# Side-chain changes in a nanobody designed against a Chryseobacterium DUF1573 protein

Target, a DUF1573 domain-containing protein from an unclassified Chryseobacterium (possibly one domain of it): MKNLKITALLAVLAFSPFYANVISETPSFAKVIADAIKWNKESIDVGNIPQGKPKLIRFEFTNTTSKPIIIQNVAPSCGCTTADYTKTPIQPGKKGFVEASYNAAATGAFMKTVNVTTSESKTPKTLSFKGVVI

Starting binder, a nanobody of 115 residues: QVQLVESGGALVQPGGSLRLSCAASGFTLSSVSNRWYRQAPGKEREWVAGMSANGGDTSYEDSVKGRFTISRDDARNTVYLQMNSLKPEDTAVYYCNVNLRSEYWGQGTQVTVSS

Folding the sequences together gives this model.
Amino acid sequence: MKNLKITALLAVLAFSPFYANVISETPSFAKVIADAIKWNKESIDVGNIPQGKPKLIRFEFTNTTSKPIIIQNVAPSCGCTTADYTKTPIQPGKKGFVEASYNAAATGAFMKTVNVTTSESKTPKTLSFKGVVI
Amino acid sequence: QVQLVESGGALVQPGGSLRLSCAASGFTLSSVSNRWYRQAPGKEREWVAGMSANGGDTSYEDSVKGRFTISRDDARNTVYLQMNSLKPEDTAVYYCNVNLRSEYWGQGTQVTVSS
């Protein structure tokens, strides 16, 4: 009878406190890194394109939040680019898009951006595309 | 009144070809980007192909590149989707889409790829 009491006390002490400490050491960084929306691509290389023929570049994202998202503004970095985008609210789990039509008027290498403001953040998202006009 | 009317959807065997048409009225297709979307049963509507305004360049979703071609006949104010090497996963209702002051969609045309 004496040995059963000692064995039960040791088993309880050995397992309970360690799991609580391991869980509390996990940083909360993962919750901050899970972004509100997920872009399929943020930078697109279109390669060599002919001068004077507009190039269509498409960016897509998924609304991974629990709330509808509205694209509020899409601002290209230059007048050489026009933009189109999803005009209706993007429901949770659904996709939205931003399209850029680049006029390809100047020869040579280029790198251009499109800044996207959504209802999820006041900080614009920067999308980029690059290539060479030949 | 702005209107988009898709046609050309059919039942076709795997490996077959089909051409969809979208006739537009009330505006000129070349003044805006033209887009094809599809929606499979129980799935979200997904973008397939696009063409810039003024006969600009084209863009395609990765799974259809090399098999599908978007084109436009400005004289008929009609945009097309040529679909080659069709697969069962291409089974969907296909829609054309434009953005003017608001988004406009056709009623859709059913494509079924089945042996």

The site lies mainly on the target's β-strands, which contribute Lys55, Leu56, Ile57, Arg58, Glu60, Asp84, Tyr85, Lys94, Phe97, Glu99 and Ser101. Loops add Pro54, Thr86, Lys87 and Thr88. Both chains are numbered sequentially, with no antibody numbering scheme. All structures and binding effects described here come from computation, and none has been measured in the laboratory.

In the starting design, the binder's Arg35 in CDR1 forms salt bridges with target Asp84 and Glu99 and rests against Phe97, close to the like charge of target Arg58. The binder's framework Trp47 lies against that same Arg58. In CDR2, Asp57 contacts target Pro54 and Ser59 contacts target Leu56, while Asn99 in CDR3 hydrogen-bonds to the backbone of target Tyr85. Each step changes one binder residue and is compared with the baseline, the best design up to that point.

1. Glu103Arg, in CDR3, is predicted to impair binding. The original glutamate only grazes target Thr86 and Thr88, and with arginine the model cannot place the binder reliably. Reversing the charge near target Lys87 may be unfavorable, but without a dependable structure this is only an inference.

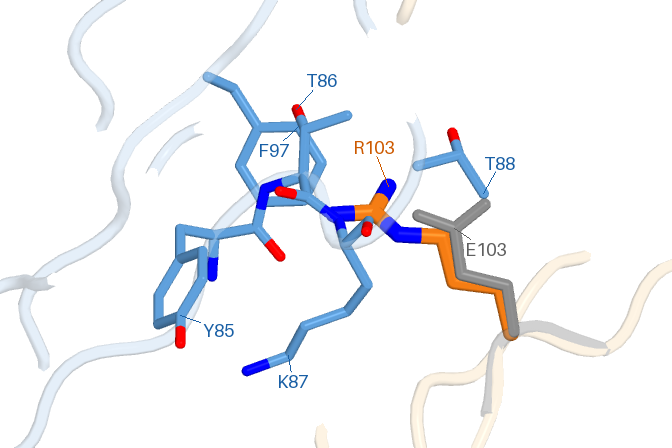
Glu103Arg laid onto the baseline pose near target Thr86, Lys87 and Thr88, with the old side chain in gray, the new one in orange and target residues in blue. Dashes in these pictures mark polar contacts in a single prediction; the description keeps to bonds found in a majority of the models.

2. With Ser52Asp, in CDR2, predicted binding is weaker. The serine makes marginal contact with target Leu56, and the aspartate variant has no trustworthy binding arrangement. A carboxylate is costly to remove from water unless it finds a polar partner, which it may fail to do in this version of the interface.

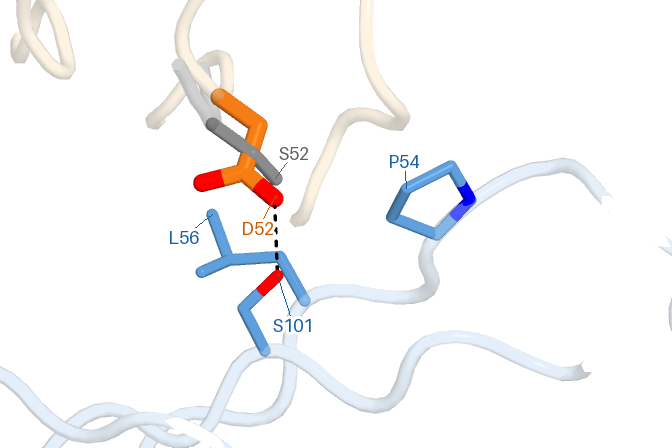
Ser52Asp with target Pro54, Leu56 and Ser101.

3. Gly56Arg, also in CDR2, is predicted to impair binding. The glycine has no consistent contact with the target, yet replacing it leaves the binder's position uncertain. Glycine permits backbone angles that other residues adopt poorly, so its role may be to shape the loop.

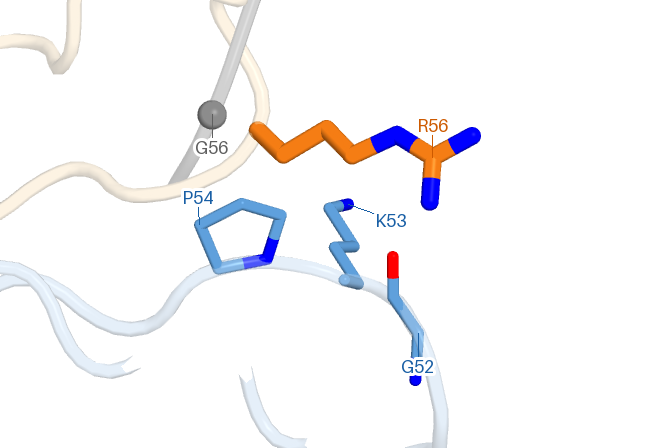
Gly56Arg laid onto the baseline pose near target Gly52, Lys53 and Pro54.

4. Ser52Thr leaves predicted binding about the same. Threonine adds a methyl group and sits against target Leu56, which serine only brushes. Elsewhere, the binder's Glu103 gains a hydrogen bond to target Thr88. These added contacts bring no clear benefit, and the baseline keeps its serine.

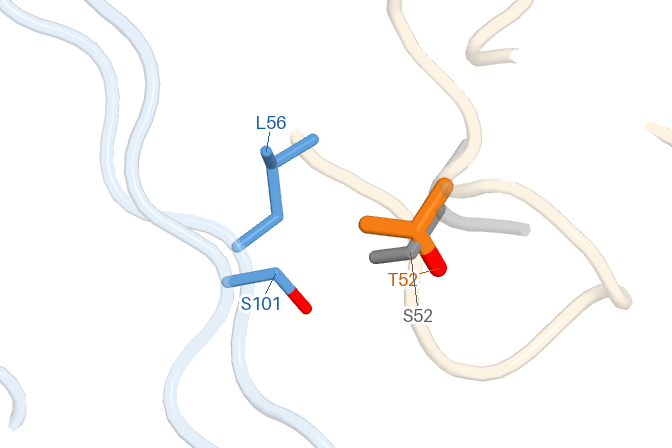
Ser52Thr with target Leu56 and Ser101.

5. Asn99Arg, in CDR3, gives weaker predicted binding. Asparagine hydrogen-bonds to the backbone of target Tyr85, whereas the arginine variant yields no reliable complex. A bond to the backbone demands a particular reach and direction, which the much longer arginine probably cannot reproduce. It would also bring positive charge toward target Lys87.

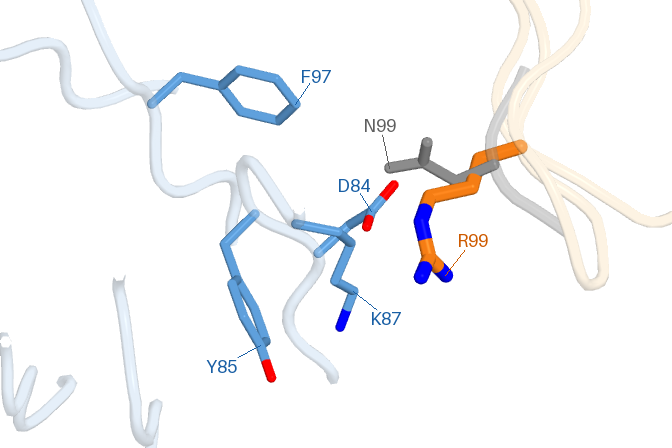
Asn99Arg with target Asp84, Tyr85, Lys87 and Phe97.

6. Gly56Ile is predicted to impair binding. As in step 3, a residue with no regular target contact is replaced, and the model loses confidence in how the proteins meet. A charged side chain and a nonpolar one have the same effect, which suggests that the loop needs the small size or backbone freedom of glycine.

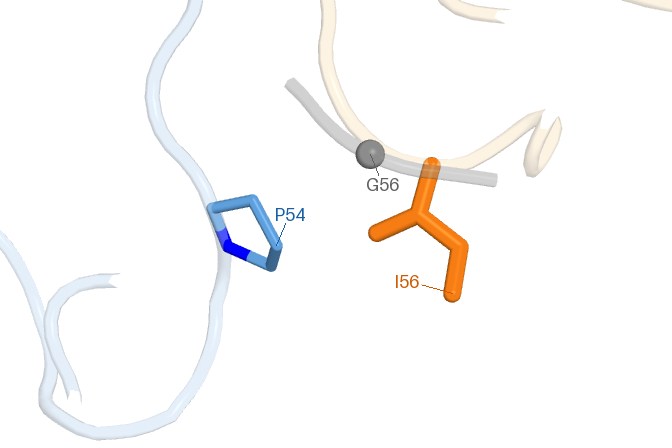
Gly56Ile with target Pro54.

7. For Ser33Asp, in CDR1, predicted binding is weaker. The serine lightly touches target Glu99, and no dependable arrangement emerges with aspartate. The likely difficulty is electrostatic, since the change puts one carboxylate beside another.

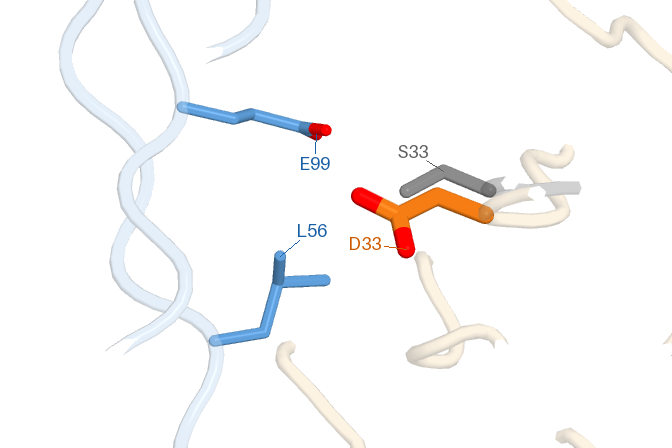
Ser33Asp with target Leu56 and Glu99.

8. Arg35Tyr, in CDR1, is predicted to impair binding. Arginine pairs with target Asp84 and Glu99 and lies against Phe97, while the tyrosine variant cannot be positioned with confidence. An aromatic ring might suit Phe97, and it removes the like charge near target Arg58, but it cannot form salt bridges. Those bridges appear to matter more than the nearby repulsion.

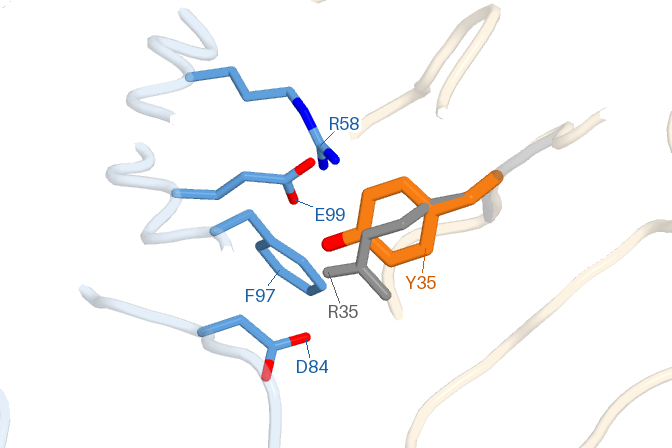
Arg35Tyr laid onto the baseline pose near target Arg58, Asp84, Phe97 and Glu99.

9. Thr58Leu, in CDR2, results in weaker predicted binding. The threonine makes no lasting contact with the target, and the leucine variant has no well-defined placement. The contacts do not explain this result. The baseline is still the starting design.

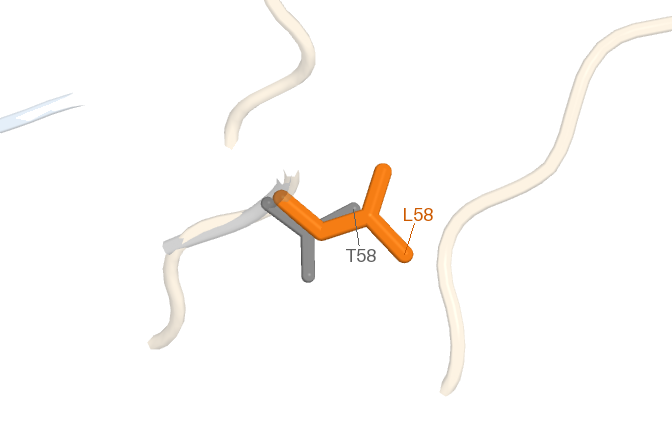
Thr58Leu, with no target residue close enough to be drawn.

10. Ser59Leu, at the next position in CDR2, is predicted to improve binding greatly. Serine contacts only target Leu56, but leucine extends along Leu56, Ile57 and Arg58. Its larger nonpolar side chain plausibly shields more of this strand from water, including the hydrocarbon part of the arginine.

Other contacts appear as well. The binder's Asp57 gains a hydrogen bond to the backbone of target Leu56, and its Glu103 now rests against target Thr88 and hydrogen-bonds to it. Since these span CDR2 and CDR3, the leucine may help seat the whole binder. Ser59Leu is carried into the baseline.

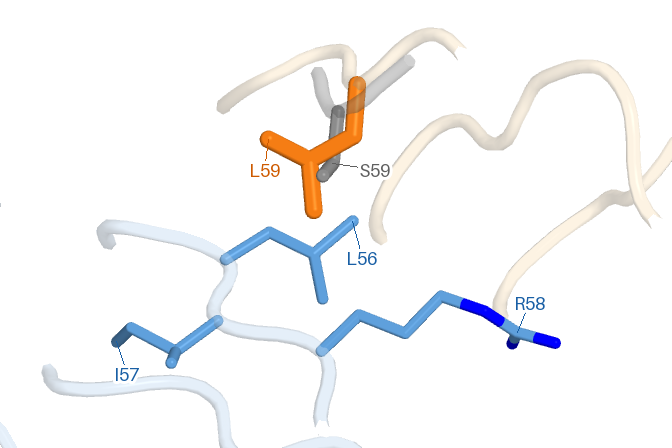
Ser59Leu with target Leu56, Ile57 and Arg58.

11. With Glu103Ile, in CDR3, predicted binding is much weaker. In the current baseline, the glutamate lies against target Lys87 and Thr88 and hydrogen-bonds to the backbone of both, with a further bond to the Thr88 side chain. Isoleucine retains only nonpolar contact with Thr88, and the binder's Tyr37 also loses a hydrogen bond to target Arg58. This loop of the target seems to need hydrogen-bond acceptors, which a hydrocarbon side chain cannot supply.

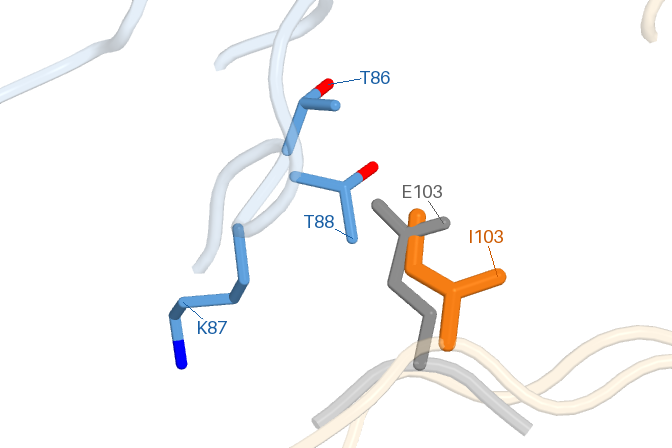
Glu103Ile with target Thr86, Lys87 and Thr88.

12. Ser33Ile, in CDR1, is predicted to improve binding. Where serine scarcely reaches target Glu99, isoleucine fits against both Glu99 and Leu56. Unlike the aspartate of step 7, it adds bulk without negative charge, and it probably extends the nonpolar cover that the binder's Leu59 gives to target Leu56. The baseline becomes Ser33Ile/Ser59Leu.

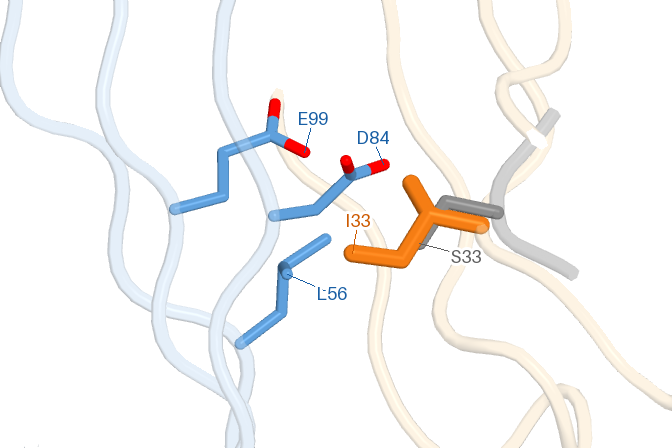
Ser33Ile with target Leu56, Asp84 and Glu99.

13. Glu103Asn is predicted to impair binding severely. Asparagine keeps a hydrogen bond to target Thr88, but it loses the glutamate's backbone bonds and close fit with Lys87 and Thr88. Polarity alone is therefore not enough. Taken with the arginine and isoleucine variants, this suggests that the position depends on glutamate's reach, its carboxylate, or both.

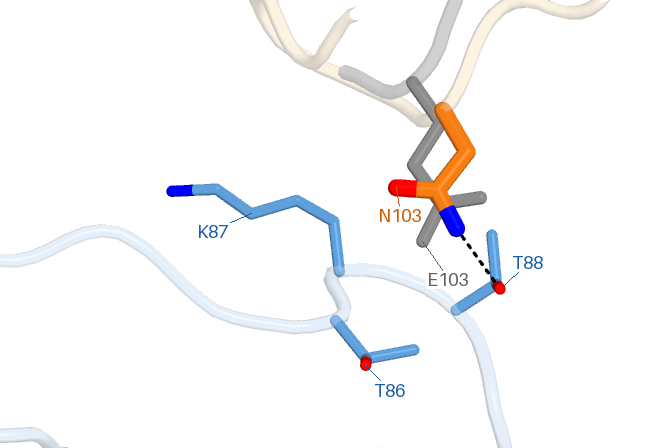
Glu103Asn with target Thr86, Lys87 and Thr88.

14. Ser52Asp, now made on the Ser33Ile/Ser59Leu baseline, gives stronger predicted binding. In place of serine's faint contact with target Leu56, aspartate lies against that residue and hydrogen-bonds to target Ser101. The binder's Asn54 loses its contact with target Pro54, but the balance is favorable and the change is kept.

The same change is predicted to impair binding in step 2, and the two backgrounds differ only at binder positions 33 and 59. Ile33 and Leu59 both contact target Leu56, and they may hold the interface so that the carboxylate can meet its partner. These steps do not show whether one or both are required.

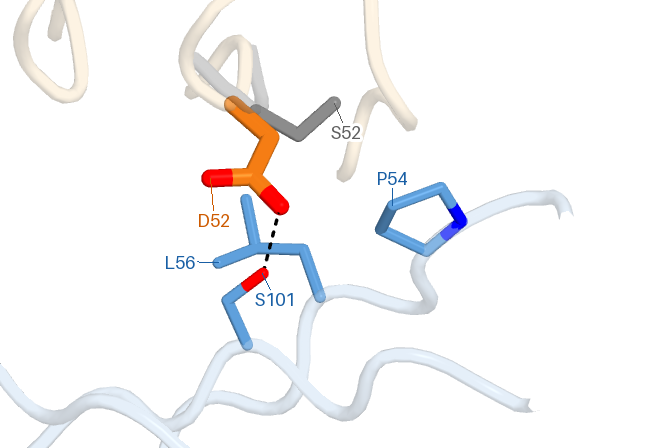
Ser52Asp with target Pro54, Leu56 and Ser101.

15. Leu59Gly, in CDR2, is predicted to impair binding. Leucine covers target Leu56, Ile57 and Arg58, whereas glycine has no side chain and keeps no stable contact there. The result agrees with step 10 and supports the inference that nonpolar bulk is useful over this strand. Leucine stays in the baseline.

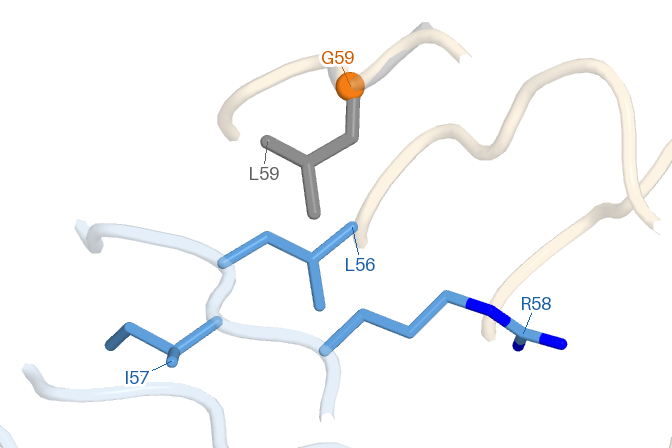
Leu59Gly with target Leu56, Ile57 and Arg58.

16. With Arg35Val, in CDR1, predicted binding is far weaker. The baseline arginine bridges target Asp84 and Glu99 and lies against Phe97 and Glu99. Valine is too short and nonpolar to do the same, and the model finds no convincing complex. As with tyrosine in step 8, the loss of the salt bridges is the likely cause, and the improvements elsewhere do not make up for it.

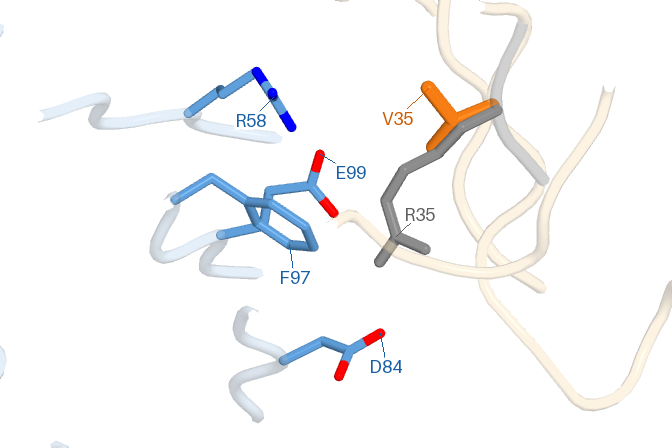
Arg35Val laid onto the baseline pose near target Arg58, Asp84, Phe97 and Glu99.

The best design overall is Ser33Ile/Ser52Asp/Ser59Leu. Its predicted binding is much stronger than that of the starting design, and its interface is modelled with confidence.

Final binder: QVQLVESGGALVQPGGSLRLSCAASGFTLSSVINRWYRQAPGKEREWVAGMDANGGDTLYEDSVKGRFTISRDDARNTVYLQMNSLKPEDTAVYYCNVNLRSEYWGQGTQVTVSS

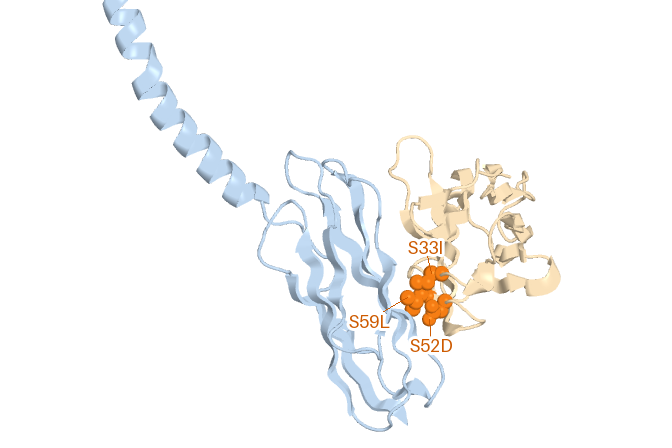
The whole final complex, with the target in pale blue, the binder in pale orange and the side chains that differ from the start as orange spheres.

The predictions favor a binder that combines nonpolar cover around target Leu56 with well-placed polar groups. Leucine at binder position 59, the source of the largest predicted gain, covers the strand from Leu56 to Arg58, and isoleucine at position 33 spans Leu56 and Glu99. With both present, aspartate is favored at position 52, where it reaches target Ser101.

The main polar requirements are a long, positive side chain at binder position 35, where arginine pairs with target Asp84 and Glu99, and glutamate at position 103 for the Lys87–Thr88 loop. The short amide of binder Asn99 suits target Asp84 and the Tyr85 backbone. In the final model, binder Asp57 and Glu44 also form salt bridges with target Lys55 and Lys94, respectively, and Trp47 lies against target Arg58, although no step tests these three binder residues.

The predictions argue against removing the binder's Arg35 or Glu103, placing an acid at position 33 or arginine at position 99, and stripping the side chain from position 59. They also favor keeping binder Gly56 and Thr58, even though neither makes consistent contact with the target.